The target was the hydrogenase maturation factor HypA from Desulfovibrionaceae.

Target sequence: MHEMSIVESILGILREEMVKYDGQKLKKVTLKNGRLAGVVTESLQFAWEALIPGGEFDGAELEIIEVPVKVACGECGEVFSPEHTRCMPCPKCEALLGHKVLEGKELLIDSIEVDDQQ

Starting minibinder sequence: RRIKIRRKLKEIQYKNILGNLIEAYSAYIIMKIKQDPNIDLDYYLDKIYNNIIDNMEDYVKDDPEDYDKIKDWAEEQLDEHFSYIRYVQEEYKQ

Folding the sequences together gives this model.
Amino acid sequence: MHEMSIVESILGILREEMVKYDGQKLKKVTLKNGRLAGVVTESLQFAWEALIPGGEFDGAELEIIEVPVKVACGECGEVFSPEHTRCMPCPKCEALLGHKVLEGKELLIDSIEVDDQQ
Amino acid sequence: RRIKIRRKLKEIQYKNILGNLIEAYSAYIIMKIKQDPNIDLDYYLDKIYNNIIDNMEDYVKDDPEDYDKIKDWAEEQLDEHFSYIRYVQEEYKQ
């Protein structure tokens, strides 16, 4: 997945949403980026800064909240937050296989901030 | 003012998430075969399959029209990896 293409998808969603706020200016977008989504936060930010200037959302700020991984062990049920996405040993039983992903798979637009016409 | 909208970037997310899990699990099983070529593959492969389907269903349950497409994709990935894993076991048994 190319981060420019991801930002283009975000812009499409923002166009749909901003219809509801006709005449208001988009000031800020907050994304949640789960560490299991496989998208590098810094690359998303860089793609945003390449695509936004001069466009319909010129000047809009992007805030990215990284969501750490949280899993339940498939063998013993221990809930833990692995440090790496490619190797997730359970701290209780050392199992590496079959974990249920509870958090960290998010890739979504969480919120927007619009100008209130002051 | 701040407005919660919570709009998901659906199709891009599931391939990355499921693909990473499938690759990690495949590497783990290949390592287990190298340590003991006579492991019960059916046990491990069944656990992998169920885990991938379970994680997929939680991810896409709000978007049922994409369910079959995503499941078909995931099962194709699993079939490819499982075929390779079974081949590796037969090589190491020799």

All structures and binding outcomes here were computed, with no experimental measurement behind them.

The first mutant combined R7F and N16W. Binder R7 lay against target I13, formed salt bridges with E16 and E17, and paired its backbone with I109, while binder N16 hydrogen-bonded to the backbone of target A37. The model said these swaps weakened the interface. The mutant could not be placed reliably on the target, so crowding by either aromatic ring remained only a guess.

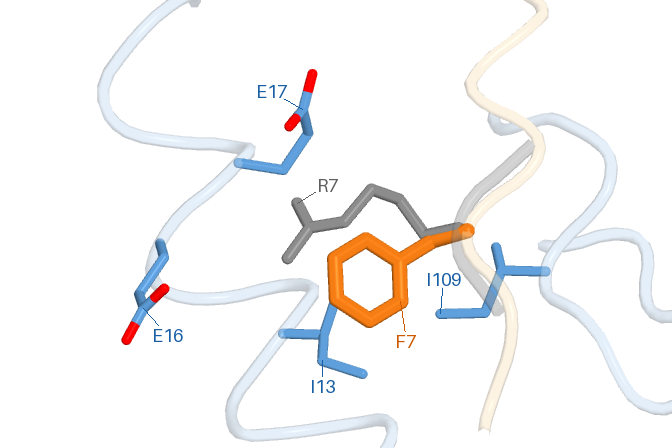
Binder swap R7F, with the old side chain gray, the new one orange, and target I13, E16, E17 and I109 blue. In every panel, a dashed line is a polar contact in that particular model; the text goes by what most predictions agree on, which may be fewer bonds.

Q13Y replaced a glutamine in the binder's first helix that touched target L107. With it, the binder likely ranked alongside the starting design. The tyrosine kept that contact, reached target K105 and E106, and hydrogen-bonded to the K105 backbone, all without a predicted gain.

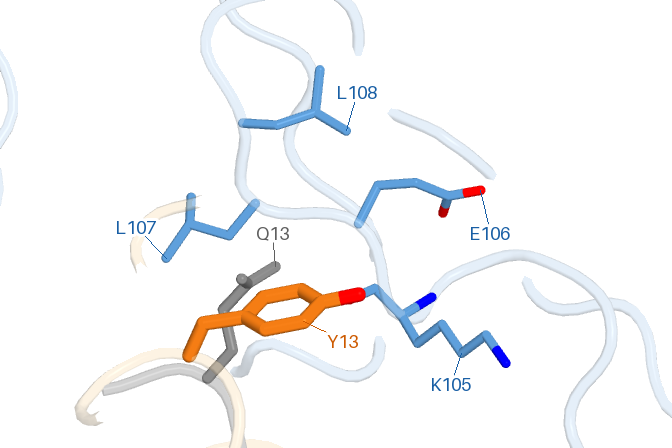
Binder swap Q13Y with target K105, E106, L107 and L108.

K15R changed a first-helix residue with no lasting target contact, and came with N55H in the second helix, where the asparagine hydrogen-bonded to the backbones of target H99 and V101. With both present, the binder's grip was expected to hold. R15 found no partner, while H55 kept the bond to target H99 and leaned on K100 and V101, perhaps offsetting the lost bond.

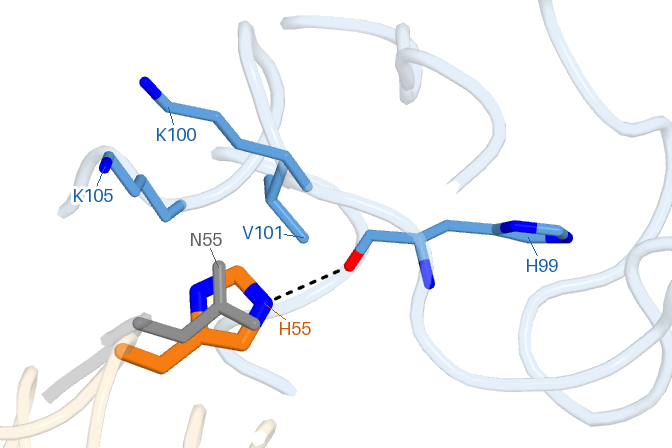
Binder swap N55H beside target H99, K100 and V101.

R7L and L9V both altered the binder's loop, where R7 bridged to target E16 and E17, and binder L9 nestled against target S9, I10 and L107. Predicted affinity turned out unchanged. Both positions kept their backbone hydrogen bonds, with L7 still touching target I13 and V9 touching target L107. The salt bridges were gone, suggesting that this loop could manage on backbone pairing and nonpolar contact.

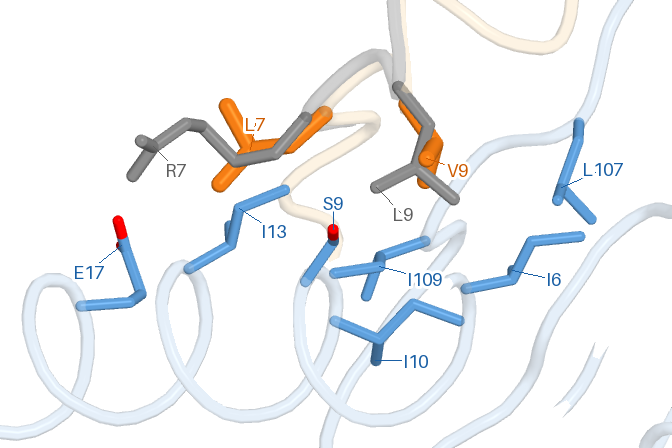
Binder swaps R7L and L9V among target S9, I10, I13, E17 and L107.

The next mutant paired K4R, at a strand lysine salt-bridged to target D110, with E75L, at a residue in the binder's third helix that had no stable target partner. The model left the interface about as strong as before. R4 only grazed target D110 and S111, and L75 stayed unengaged, so this salt bridge also seemed dispensable.

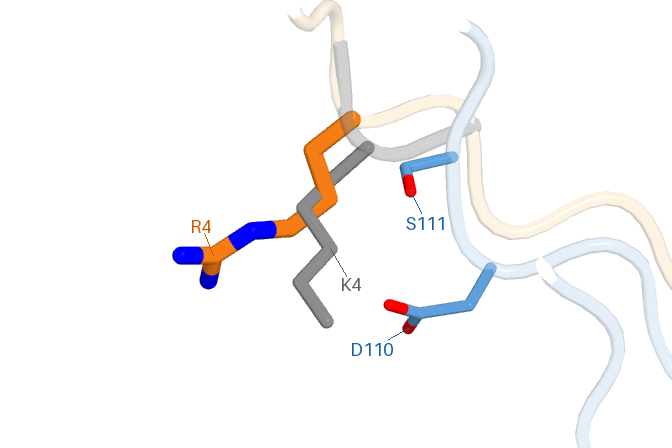
Binder swap K4R near target D110 and S111.

I5R and N16V came together. Binder I5, in the loop, rested against target E17, I109 and I112, and binder N16 bonded to target A37. This mutant likely ranked below the starting design, and no trustworthy bound arrangement emerged. Arginine may have put charge in a largely nonpolar spot, and valine's side chain could not form a hydrogen bond. Both mutants lacking N16 fared worse, but neither isolated it.

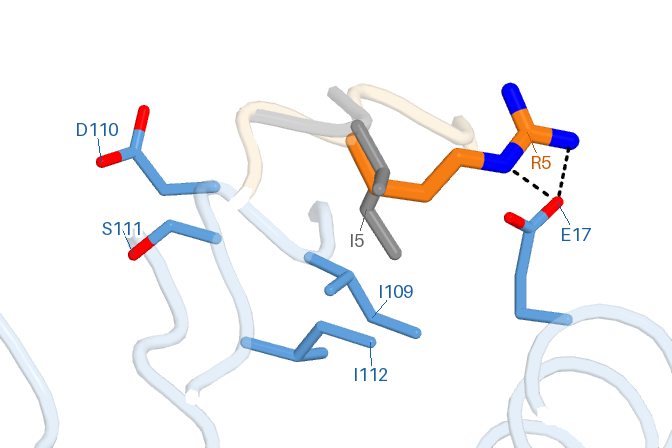
Binder swap I5R with target E17, I109, D110 and I112.

I17V shortened a first-helix side chain that touched target K105. With valine present, the binder's hold was predicted to tighten. V17 met target L36 and A37 as well as K105, and binder I12, Q13 and N55 gained contacts with target L107, K105 and K100, respectively. The smaller side chain probably let the helix settle closer. This became the best design so far, and I17V was carried forward.

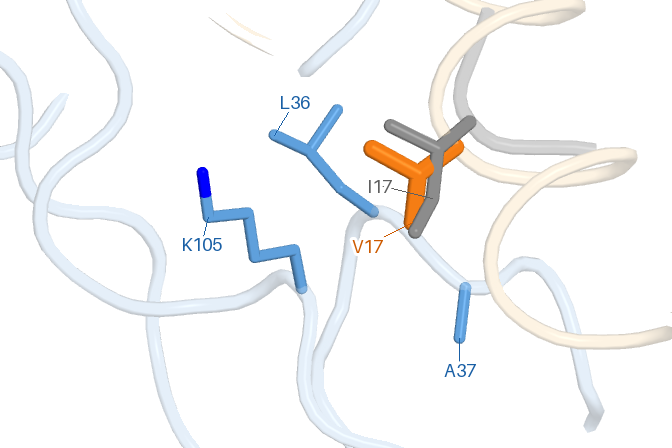
Binder swap I17V beside target L36, A37 and K105.

On that background, K4H replaced the strand lysine that paired with target D110. Computed affinity came out about the same. The histidine rested against target S111 without a salt bridge, again suggesting that the charge pair contributed little.

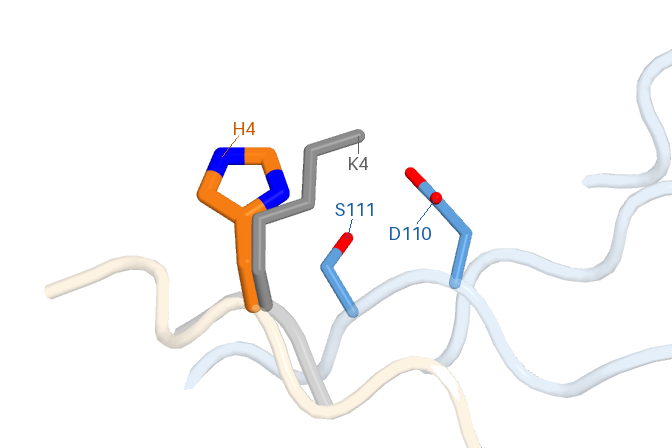
Binder swap K4H with target D110 and S111.

R6Q was then combined with N55H. Binder R6, in the loop, formed a salt bridge with target D110 but sat near the like charge of target K32, while binder N55 bonded to target H99 and V101. The model said the interface kept its strength. Q6 retained its backbone pairing and hydrogen-bonded to target D110. H55 kept only the bond to target V101, and binder D54 lost its links to target K100. Relief of charge repulsion may have balanced the losses.

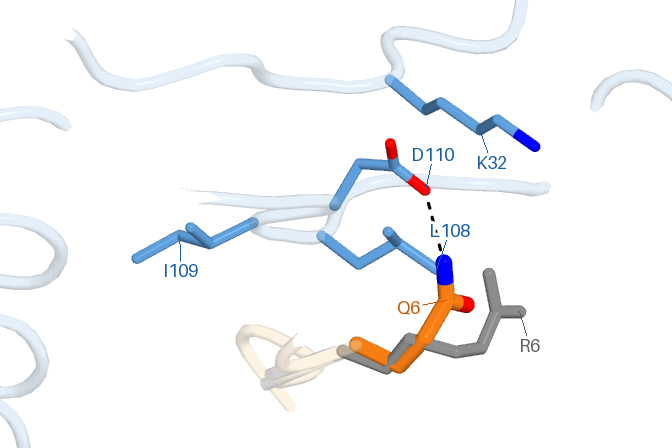
Binder swap R6Q near target K32, I109 and D110.

K4R alone revisited the lysine bridged to target D110. The mutant likely ranked level with the best design so far. This time arginine preserved the salt bridge, apparently a like-for-like exchange.

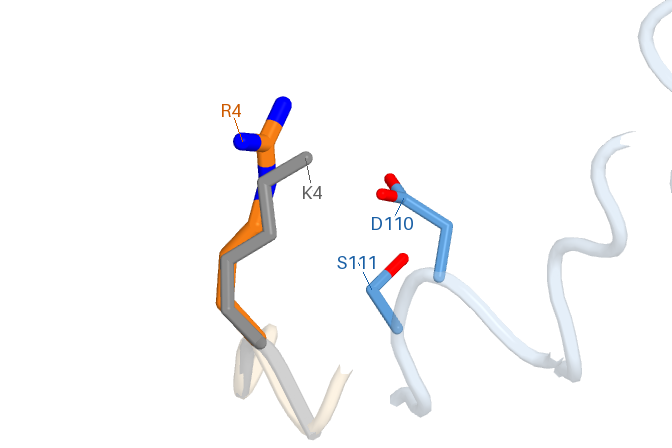
Binder swap K4R beside target D110 and S111.

K4Q and N55T changed that same lysine and the asparagine bonded to target H99 and V101. With both in place, the binder's grip was expected to stay steady. Q4 hydrogen-bonded to target D110, whereas the shorter T55 made no lasting contact and binder D54 let go of target K100. A new bond from binder Y59 to the target K105 backbone may have compensated.

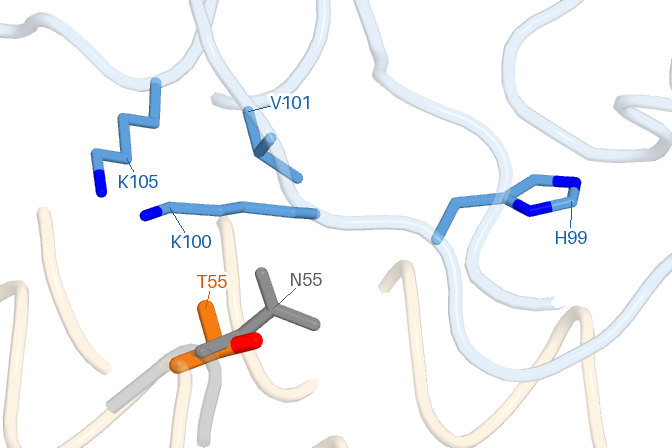
Binder swap N55T with target H99, K100, V101 and K105.

L9E and L21M replaced two binder leucines: L9 lay among target S9, I10, I13 and L107, and L21, in the first helix, touched target V101. Predicted affinity turned out lower. M21 kept its contact, while E9 gained a hydrogen bond to target S9 but lost I10 and I13. A carboxylate in this greasy patch was the likelier cause, although the swaps were not separated.

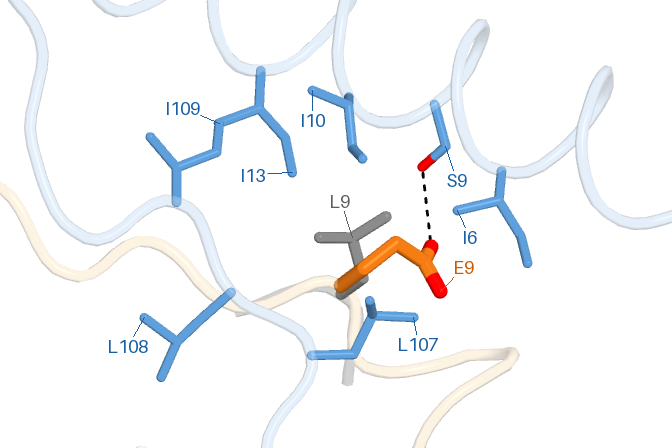
Binder swap L9E among target S9, I10, I13 and L107.

R2W replaced a strand arginine that bridged to target D110 and hydrogen-bonded to S111. The model judged the interface equally strong. The tryptophan lay against target K28, I112 and E113 instead, plausibly trading polar bonds for a broad contact surface.

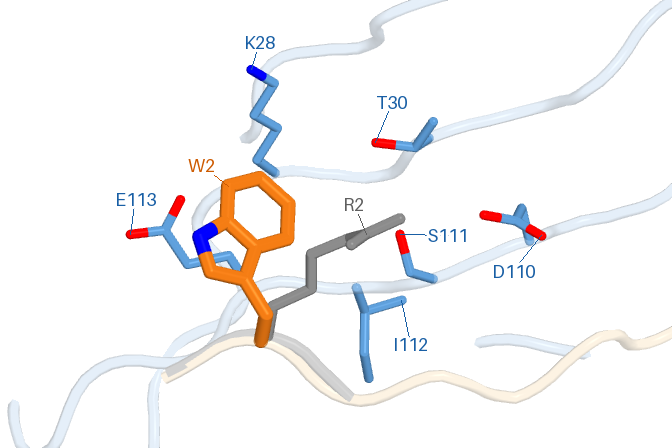
Binder swap R2W near target K28, D110, S111, I112 and E113.

E23Q altered a first-helix residue with no regular target partner, and Y59R a second-helix tyrosine that brushed target K105. With these swaps, the binder likely ranked below the best design so far. Neither new residue held a target contact, and binder D58 lost touch with target K105. Repulsion between arginine and that lysine was plausible, but an effect of E23Q could not be excluded.

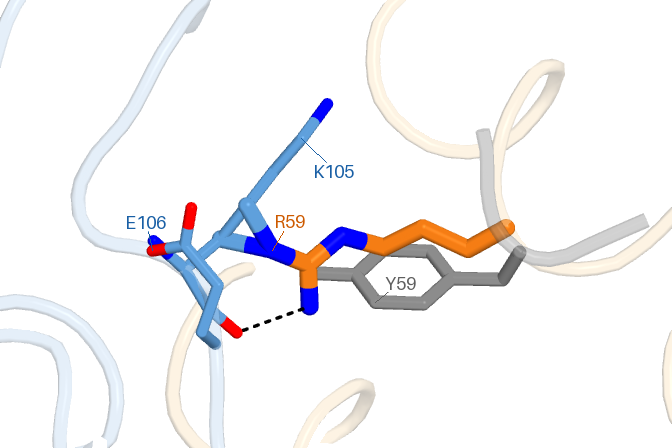
Binder swap Y59R beside target K105 and E106.

L9F and Y25M changed the loop leucine beside target I10, I13 and L107, and a first-helix tyrosine resting on target L97. With both present, the binder's hold was predicted to stay the same. F9 kept the leucine's contacts and added target L108 and I109, while M25 still met target L97. The patch around binder position 9 seemed to accept nonpolar side chains of several sizes.

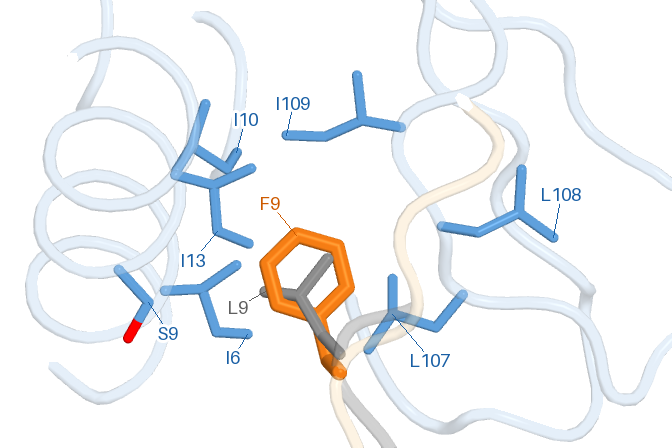
Binder swap L9F with target I10, I13, L107, L108 and I109.

I5V trimmed the loop residue touching target E17, I109 and I112, and Y25L replaced the tyrosine on target L97. Computed affinity turned out higher. V5 kept its backbone bond to target D110 and touched E17, S111 and I112. L25 only skimmed target L96 and L97, while binder K47 gained contact with L97. Less bulk may have allowed a closer fit, though neither swap could be credited alone. Both joined I17V in the best design so far.

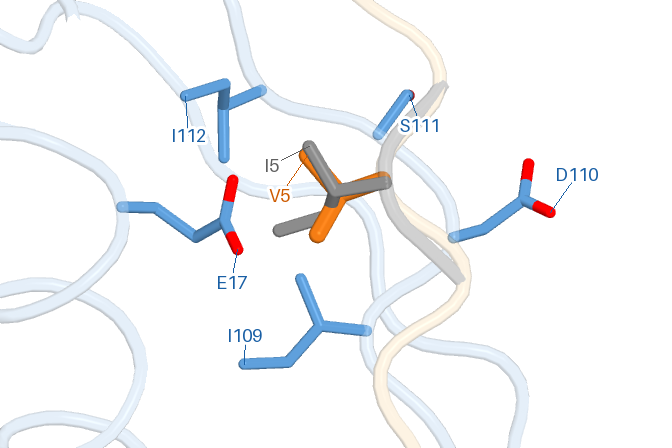
Binder swap I5V among target E17, I109, S111 and I112.

K4H was next paired with Y59L, replacing the lysine bridged to target D110 and the tyrosine lying against target K105. The model said the interface strengthened greatly, and both swaps were kept. H4 made only glancing contact with target D110 and S111, and L59 stayed against target K105. K4H had been neutral on an earlier background, which pointed toward Y59L or the combination, but the contacts did not explain so large a gain.

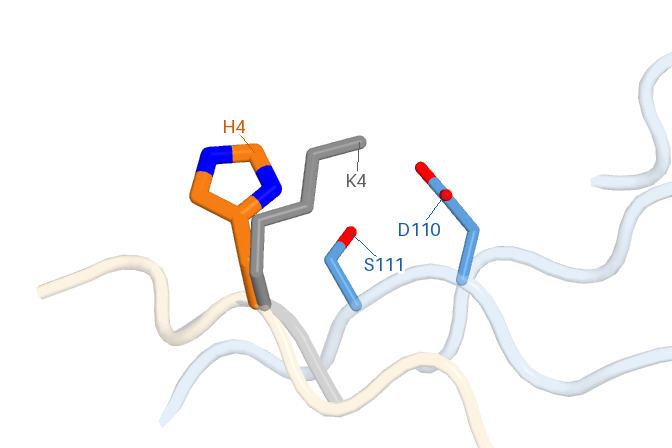
Binder swap K4H near target D110 and S111.

The best design overall carried K4H, I5V, I17V, Y25L and Y59L. It was predicted to bind far better than the start, with a confidently modelled interface.

Final sequence: RRIHVRRKLKEIQYKNVLGNLIEALSAYIIMKIKQDPNIDLDYYLDKIYNNIIDNMEDLVKDDPEDYDKIKDWAEEQLDEHFSYIRYVQEEYKQ

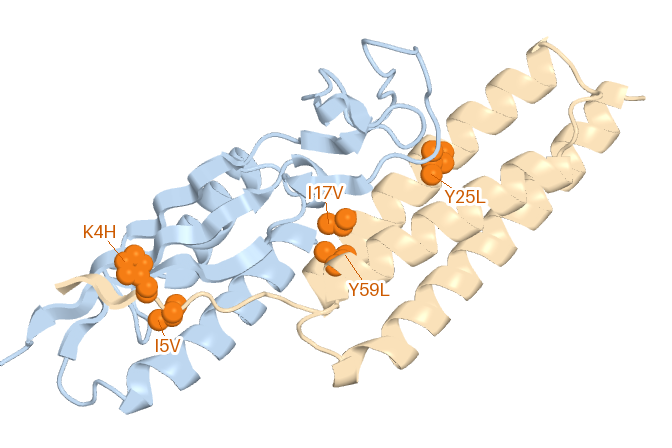
The whole final complex, with the target pale blue, the binder pale orange and side chains that differ from the start as orange spheres.

The predictions favored a binder whose strand and loop, from positions 1 to 9, paired backbone to backbone with the target stretch from L107 to V114. Nonpolar side chains suited binder positions 5 and 9: valine at 5, and leucine, valine or phenylalanine at 9. The salt bridges from binder positions 2, 4, 6 and 7 could each be given up without evident cost.

In the binder's helices, the predictions favored modest aliphatic side chains: valine at 17 against target L36, A37 and K105 and, on the evidence of paired swaps, leucine at 25 near target L97 and at 59 beside target K105. Binder N16, N51 and N55 hydrogen-bonded to the target backbone, though N55 proved replaceable and N51 was never varied. The changes to avoid, each seen only alongside a second swap, were arginine at binder position 5 or 59, glutamate at 9, and a nonpolar replacement for N16.